Sequence edits in a nanobody modelled against Xenopus intestinal fatty acid-binding protein

The target was intestinal fatty acid-binding protein from Xenopus.

Target sequence: MAFDGTWKVDRSENYEKFMEVMGVNIVKRKLGAHDNLKVIIQQDGNNFTVKESSTFRNIEIKFTLAQPFEYSLADGTELNGAWFLQDNQLLGTFTRKDNGKVLQTTRQIIGDELVQTYEYEGTESKRIFKRG

Starting nanobody (VHH) sequence, numbered sequentially: QVQLAESGGGLVQPGGSLRLSCSASGGIAIGPIAGWYRQAPGKQRELVASILSYRIIYTNYADSVKGRFTISRDNVEKRVYLEMNNLKPEDTAVYYCNALVKHDFYWGQGTQVTVSS

Co-folded model of the target and the binder:
């Protein structure tokens, strides 16, 4: 499947500002800005297994498209949401349990790169991954 | 405590139609993600249809219901619907609404749909 494989973060746009608007403290923001995040994606039909490896943690996330699941960000922010797939684009919509505000994120293959976008409270960010 | 309520189930002949409705207690708005699930006796609960309404609308359907069922929402009435057309005996099940309300996902108690001649 198009998203399958090992992806390593190559570059980010506006990511530190995005983390600030999300309420991530300065120490974690600096760690996140320099993190060598690796993501291993495996898709089997509507079922995804995503392994995230970073200086913060190693976690495995399993979800089924269009079905709700819970996810914790590295700073401990708890989210409820789901991923949808349309036109070869993953669209993730998550609501924060602490305040009800919405984090919108997408994943799309553009050329040989995985582009992940983020939107929260009007602030937009990108992280761009290359196959590793 | 938030509760979801389903309505619109019942007994219908094969080929018939039903419209299910889901709403949250207290007139509370349903958030951006909602879905309909069903469970037949002795089977696991399965996703039938889901809707995401945030900036644009995305819908997803189980293959077994594509072209026959339509999920939609009405933000004025604060309801999520499942329009079921051309019903078949294999659609017989308890149908459950699951939706994000305020900060969490909730399940309704279910409404029975029976398709039998």
């Amino acid at each position: 499947m198009a998203f399958d494989g090992t992806w390593k973060v190559d570059r980010s746009e506006n990511y530190e500002k995005f983390m600030e608007v999300m309420g991530v403290n300065i120490v974690k923001r600096k760690l996140g800005a320099h993190d060598n995040l690796k993501v291993i994606i495996q898709q089997d039909g509507n079922n995804f297994t995503v392994k995230e490896s970073s200086t913060f943690r190693n976690i495995e996330i399993k979800f089924t498209l269009a079905q709700p699941f819970e996810y914790s960000l590295a700073d401990g922010t708890e989210l409820n949401g789901a991923w949808f797939l349309q036109d070869n684009q993953l669209l993730g919509t998550f609501t924060r349990k602490d305040n009800g505000k919405v984090l919108q994120t997408t994943r799309q293959i553009i050329g040989d790169e995985l582009v992940q976008t983020y939107e929260y409270e009007g602030t937009e960010s990108k992280r761009i991954f290359k196959r590793g | 405590q938030v509760q979801l309520a389903e309505s619109g189930g019942g007994l219908v002949q094969p080929g018939g139609s039903l419209r299910l409705s889901c709403s949250a207690s207290g007139g509370i708005a349903i958030g951006p993600i909602a879905g309909w699930y069903r469970q037949a006796p002795g089977k696991q609960r399965e996703l039938v249809a889901s809707i995401l309404s945030y900036r644009i609308i995305y819908t997803n359907y189980a293959d077994s219901v594509k072209g026959r069922f339509t999920i939609s929402r009405d933000n004025v009435e604060k309801r999520v619907y499942l329009e079921m057309n051309n019903l078949k005996p294999e659609d017989t099940a308890v149908y459950y609404c699951n939706a994000l309300v305020k900060h969490d996902f909730y399940w309704g108690q279910g409404t029975q749909v029976t398709v039998s001649s």

All structures and binding outcomes described here were computed, and none was measured experimentally.

Step 1. Carrying Y58R/D104N, the binder was predicted to bind less well than its parent, the starting design. In the parent, Y58 in CDR2 lay against target Q86 and L91, while D104 in CDR3 formed a hydrogen bond with target N80 and a salt bridge with K97. The variant could not be placed reliably on the target, so its contacts offered no explanation, and neither edit could be blamed individually. Both were discarded.

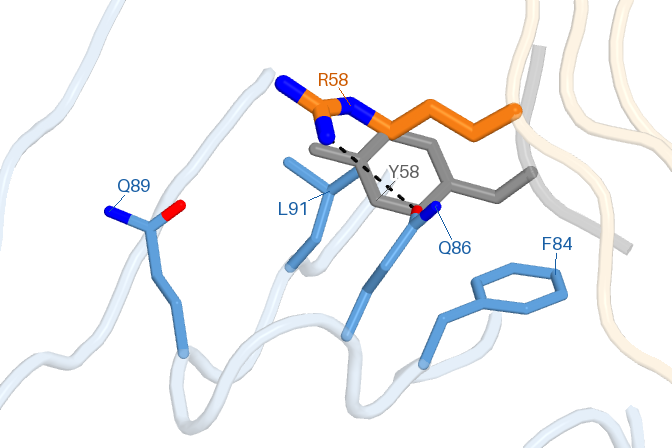
Y58R beside target F84, Q86, Q89 and L91, with the old side chain in gray, the new one in orange and target residues in blue. Throughout, dashed lines are the polar contacts of just the one model drawn; the description keeps to bonds found in a majority of the models.

Step 2. The S50P/F105G edits weakened predicted affinity and were dropped. S50 in CDR2 had only grazed target A66 and F84, whereas F105 in CDR3 had covered target P68, N80 and G81. Again, no reliable binding geometry emerged. Glycine removes the aromatic surface and proline constrains the backbone, so either edit could have been responsible.

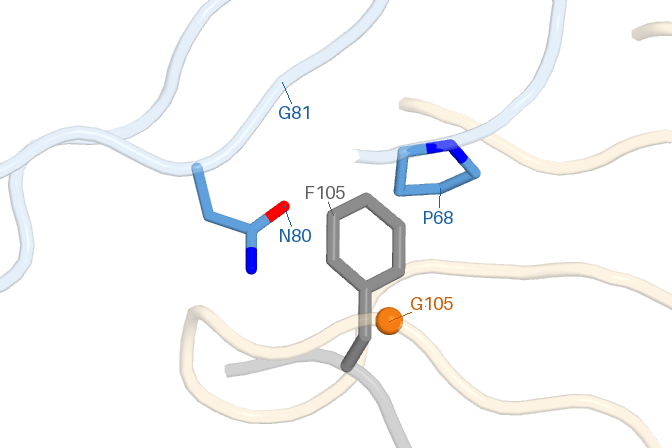
F105G beside target P68, N80 and G81.

Step 3. H103S, applied to the starting design, yielded a much tighter predicted binder, which became the parent. H103 in CDR3 had hydrogen-bonded to the backbone of target K97 and G100 and rested against K97, N99 and G100. Serine kept the hydrogen bond from its own backbone to target N80 and the contact with K97, but now bonded to the backbone of target R96. A small polar side chain probably fitted this stretch of the target more easily than the imidazole ring, despite touching less of it.

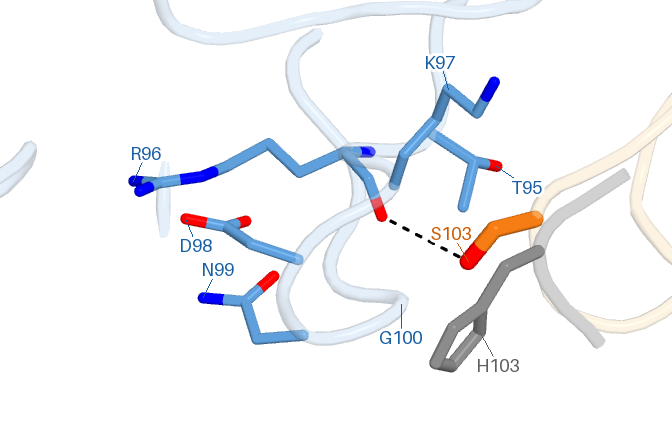
H103S beside the target segment from T95 to G100.

Step 4. With N98W, modelled binding was impaired relative to the parent, and the edit was not kept. N98 in CDR3 had scarcely reached target P68, and tryptophan made full contact with it. Binder Y37 gained a hydrogen bond to target Q67, and binder S50 settled against target A66 and bonded to its backbone, but binder I33 lost contact with target F84. The bulky indole may have shifted the binder, although these contacts did not clearly explain the decline.

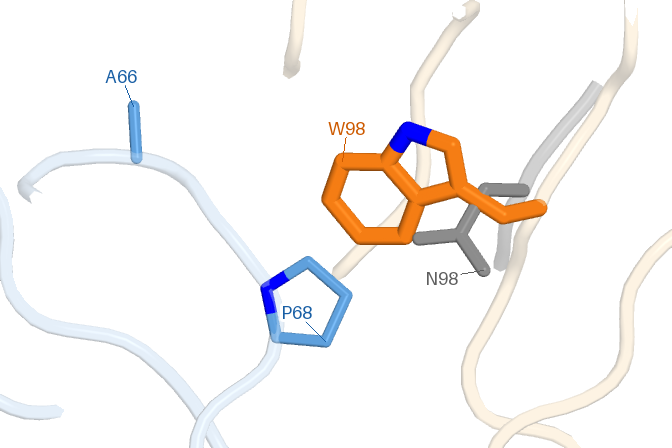
N98W beside target A66 and P68.

Step 5. F105Y lowered computed affinity and was rejected. Tyrosine still lay against target P68 and N80 but no longer against G81, and the neighbouring binder residue D104 lost its hydrogen bond to target N80. The added hydroxyl may have kept the ring from lying close to the surface that the target's glycine leaves open.

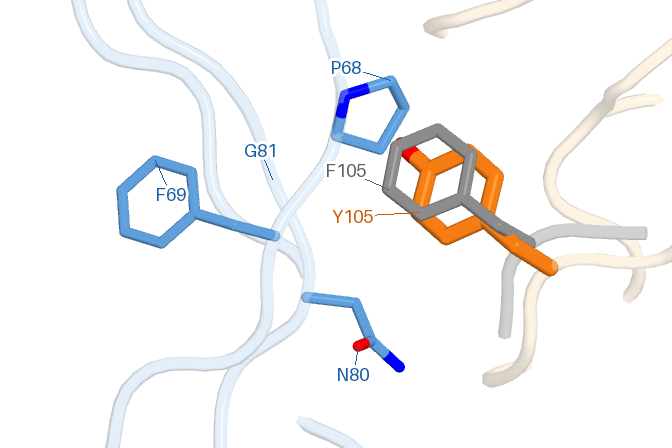
F105Y beside target P68, F69, N80 and G81.

Step 6. Introducing I51R/L100P yielded a far looser predicted binder, and the parent was retained. I51 in CDR2 had made only marginal contact with target F84, as had L100 in CDR3 with target N80 and T95. Neither replacement touched the target consistently, and binder F105 lost contact with target G81. So large an effect from peripheral residues suggested a change in loop shape, perhaps from the proline or the new charge, but the edits were not tested separately.

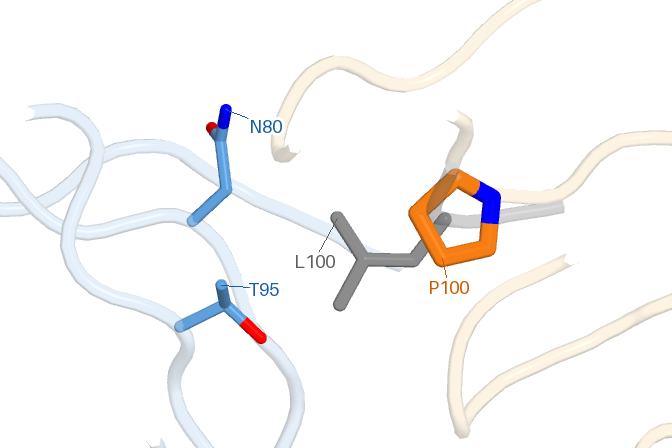
L100P beside target N80 and T95.

Step 7. Carrying P32I, the binder showed improved predicted binding and became the new parent. P32 in CDR1 had rested on target T93, whereas isoleucine reached target V102. Binder L47 gained contact with target A66, while binder I33 withdrew from target F84 and T93, and binder S103 from target K97. The nonpolar pairing of isoleucine with valine, or release of the proline's backbone constraint, may have outweighed those losses.

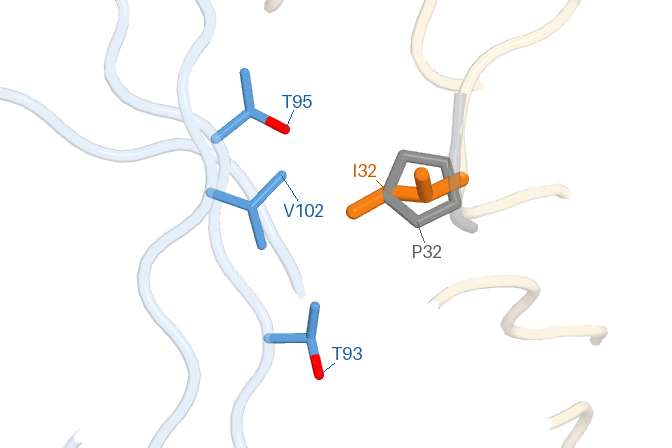
P32I beside target T93, T95 and V102.

Step 8. The I32V/L52I edits reduced expected affinity and were not carried forward. Valine preserved the contact with target V102, and I52 in CDR2 touched target L91 as well as the leucine's partners, F84 and T93. Elsewhere, binder I33 exchanged target A82 for T93, binder S50 met target F84, and binder Y37 bonded to the backbone of target A66. Binder Y37 and L47, however, both lost their packing against target Q67. These conservative edits appeared to reseat the binder less favorably, though neither was isolated.

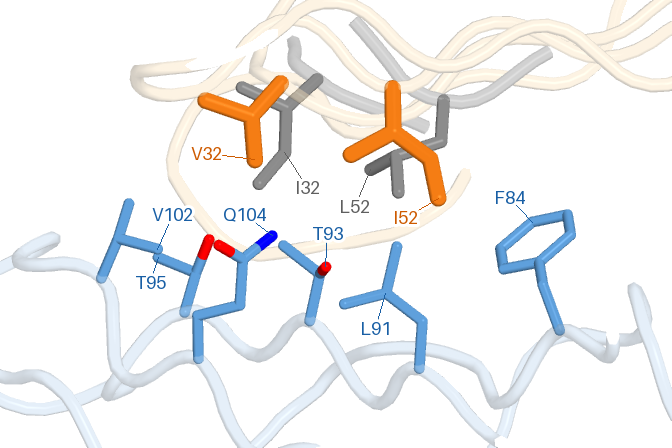
L52I and I32V beside target F84, L91, T93, T95, V102 and Q104.

Step 9. L100T/S103Y, applied to the parent, gave a much weaker binder in the model and was discarded. T100 remained peripheral, just brushing target N80. Y103 lay against target K97, N99 and G100, much as the original histidine had, and lacked the serine's hydrogen bonds to target N80 and the R96 backbone. This was consistent with a preference for a small residue at binder position 103, although L100T may also have contributed.

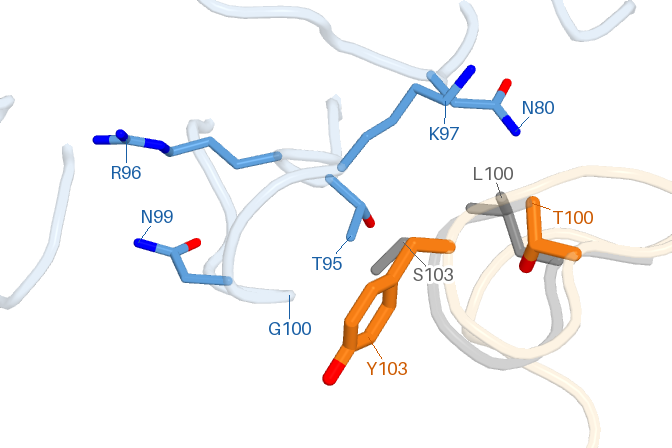
S103Y and L100T beside target N80, T95, R96, K97, N99 and G100.

Step 10. With D104L, predicted binding was essentially unchanged, and the parent was kept. Leucine gave up the aspartate's hydrogen bond to target N80 and salt bridge with K97, and instead leaned against that lysine. Nonpolar contact with the lysine's long side chain may have compensated. The polar interactions may also have been worth little overall, since charged groups must shed water to form them.

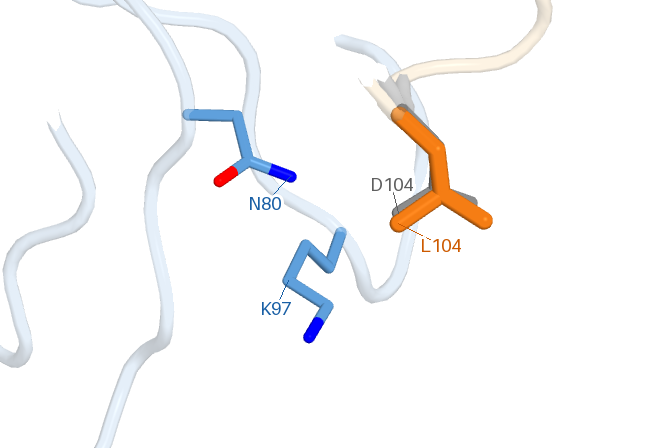
D104L beside target N80 and K97.

Step 11. The Y58I/N98F edits improved predicted affinity, and both passed into the parent. I58 kept the tyrosine's contact with target Q86 and exchanged L91 for F84. F98 sat against target P68, which asparagine had hardly reached. In the binder framework, Y37 gained a hydrogen bond to target Q67 and W107 gained contact with target P68. Aromatic rings pair well with proline, which may have helped. However, tryptophan at position 98 had also reached it and fared worse, so the gain could have reflected the smaller ring, the isoleucine or both.

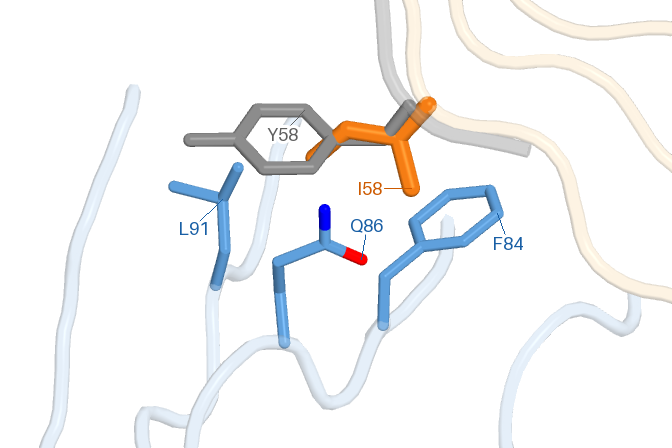
Y58I beside target F84, Q86 and L91.

Step 12. Applying R55H/F105V produced a far looser computed binder, and neither edit was kept. R55 in CDR2 had formed a salt bridge with target E119, whereas the shorter, largely neutral histidine only skimmed target Q104. V105 retained target P68 but reached neither N80 nor G81. Binder L100 moved against target N80, but binder D104 lost its hydrogen bond to that residue and binder W107 left target P68. Loss of the charge pair, the ring or both could have caused the drop.

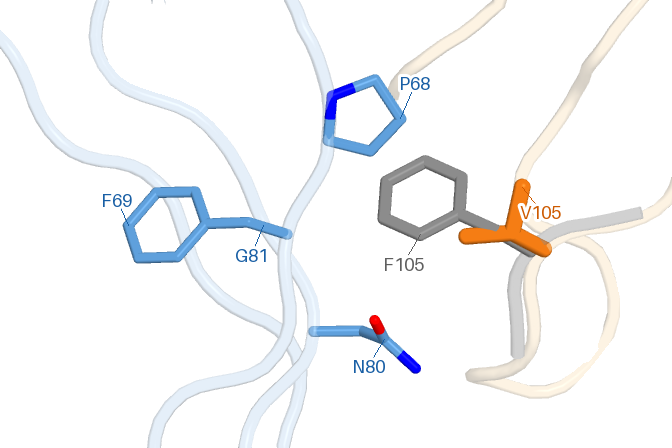
F105V beside target P68, F69, N80 and G81.

Step 13. Carrying L52P, the binder was severely impaired in predicted binding, and the parent stood. Proline kept contact with target F84 but not T93. The salt bridge from binder R55 to target E119 disappeared, as did the bonds from binder D104 to target N80 and K97. New contacts from binder I32 to target T93 and T95, and from binder I33 to target F84, did not compensate. Proline probably distorted CDR2 and disturbed the fit well beyond its own position.

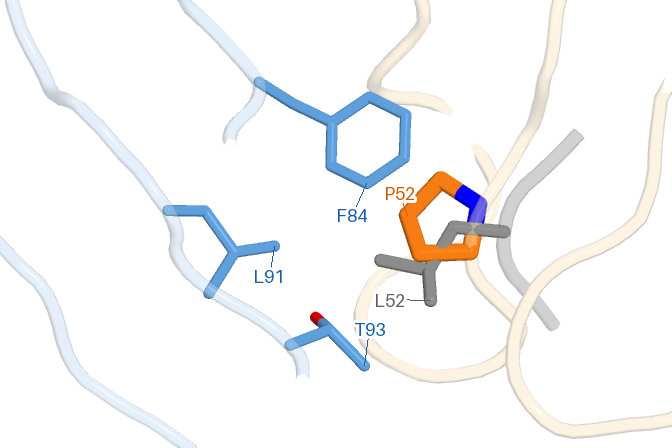
L52P beside target F84, L91 and T93.

Step 14. F105N weakened modelled affinity and was rejected. Asparagine touched target P68 and hydrogen-bonded to N80, but left G81 uncovered. Binder L100 gained contact with target P68 and N80, and binder S103 with target T95, while binder D104 lost its bond to target N80 and binder W107 lost target P68. The new hydrogen bond seemed a poor substitute for the broad face of the phenyl ring.

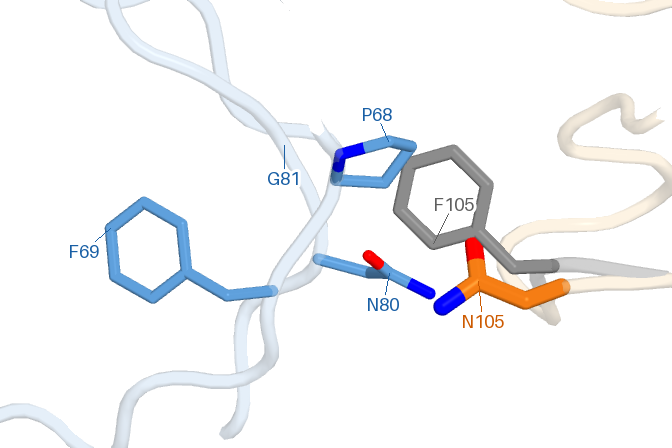
F105N beside target P68, F69, N80 and G81.

Step 15. L52Y, applied to the parent, yielded a much looser predicted binder and was discarded. Tyrosine retained the leucine's contacts with target F84 and T93, added L91, and hydrogen-bonded to target T93 and Q104. These gains did not explain the outcome. Crowding by the larger ring or the cost of burying its hydroxyl were possible causes.

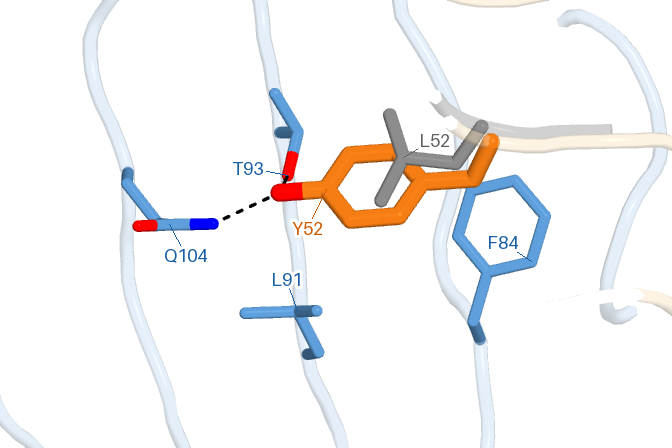
L52Y beside target F84, L91, T93 and Q104.

The best design was the one obtained in step 11, carrying P32I/Y58I/N98F/H103S. It was predicted to bind far better than the starting design, and its interface was modelled with confidence.

Final sequence: QVQLAESGGGLVQPGGSLRLSCSASGGIAIGIIAGWYRQAPGKQRELVASILSYRIIITNYADSVKGRFTISRDNVEKRVYLEMNNLKPEDTAVYYCFALVKSDFYWGQGTQVTVSS

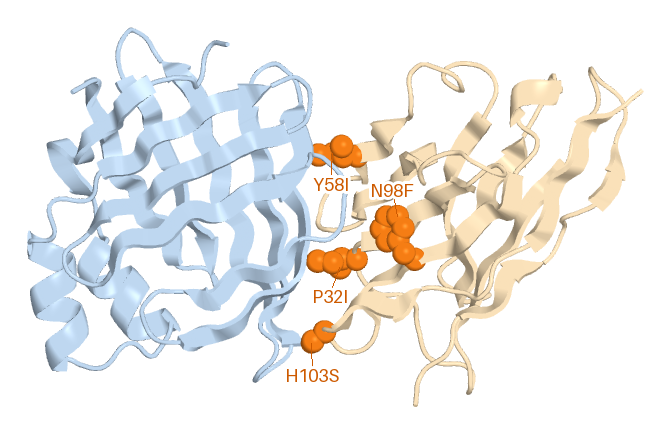
The final complex, with the target in pale blue, the binder in pale orange and the side chains of P32I/Y58I/N98F/H103S as orange spheres.

On the target's strands, the predictions favored medium-sized aliphatic side chains: binder I32 against target V102, I33 against G81 and A82, L52 against F84 and T93, and I58 against F84 and Q86. Around target P68 they favored phenylalanine at binder position 105, where it also covered target N80 and G81, and possibly at 98, although F98 and I58 were only tested together. Binder position 103 did best with a small polar residue able to bond to the backbone of target R96.

The favored design also kept the salt bridge from binder R55 to target E119, whose contribution was not isolated, whereas the charge on binder D104 could be traded for leucine at little predicted cost. Binder Y54 lay on target T93, V102 and Q104, and framework residues Y37, L47, N60 and W107 lined the target's A66–P68 loop, but none of these was varied. The predictions argued against proline or tyrosine at binder position 52, tryptophan at 98, bulky rings at 103, and smaller or more polar replacements for F105. Additional contacts alone were no assurance of tighter predicted binding.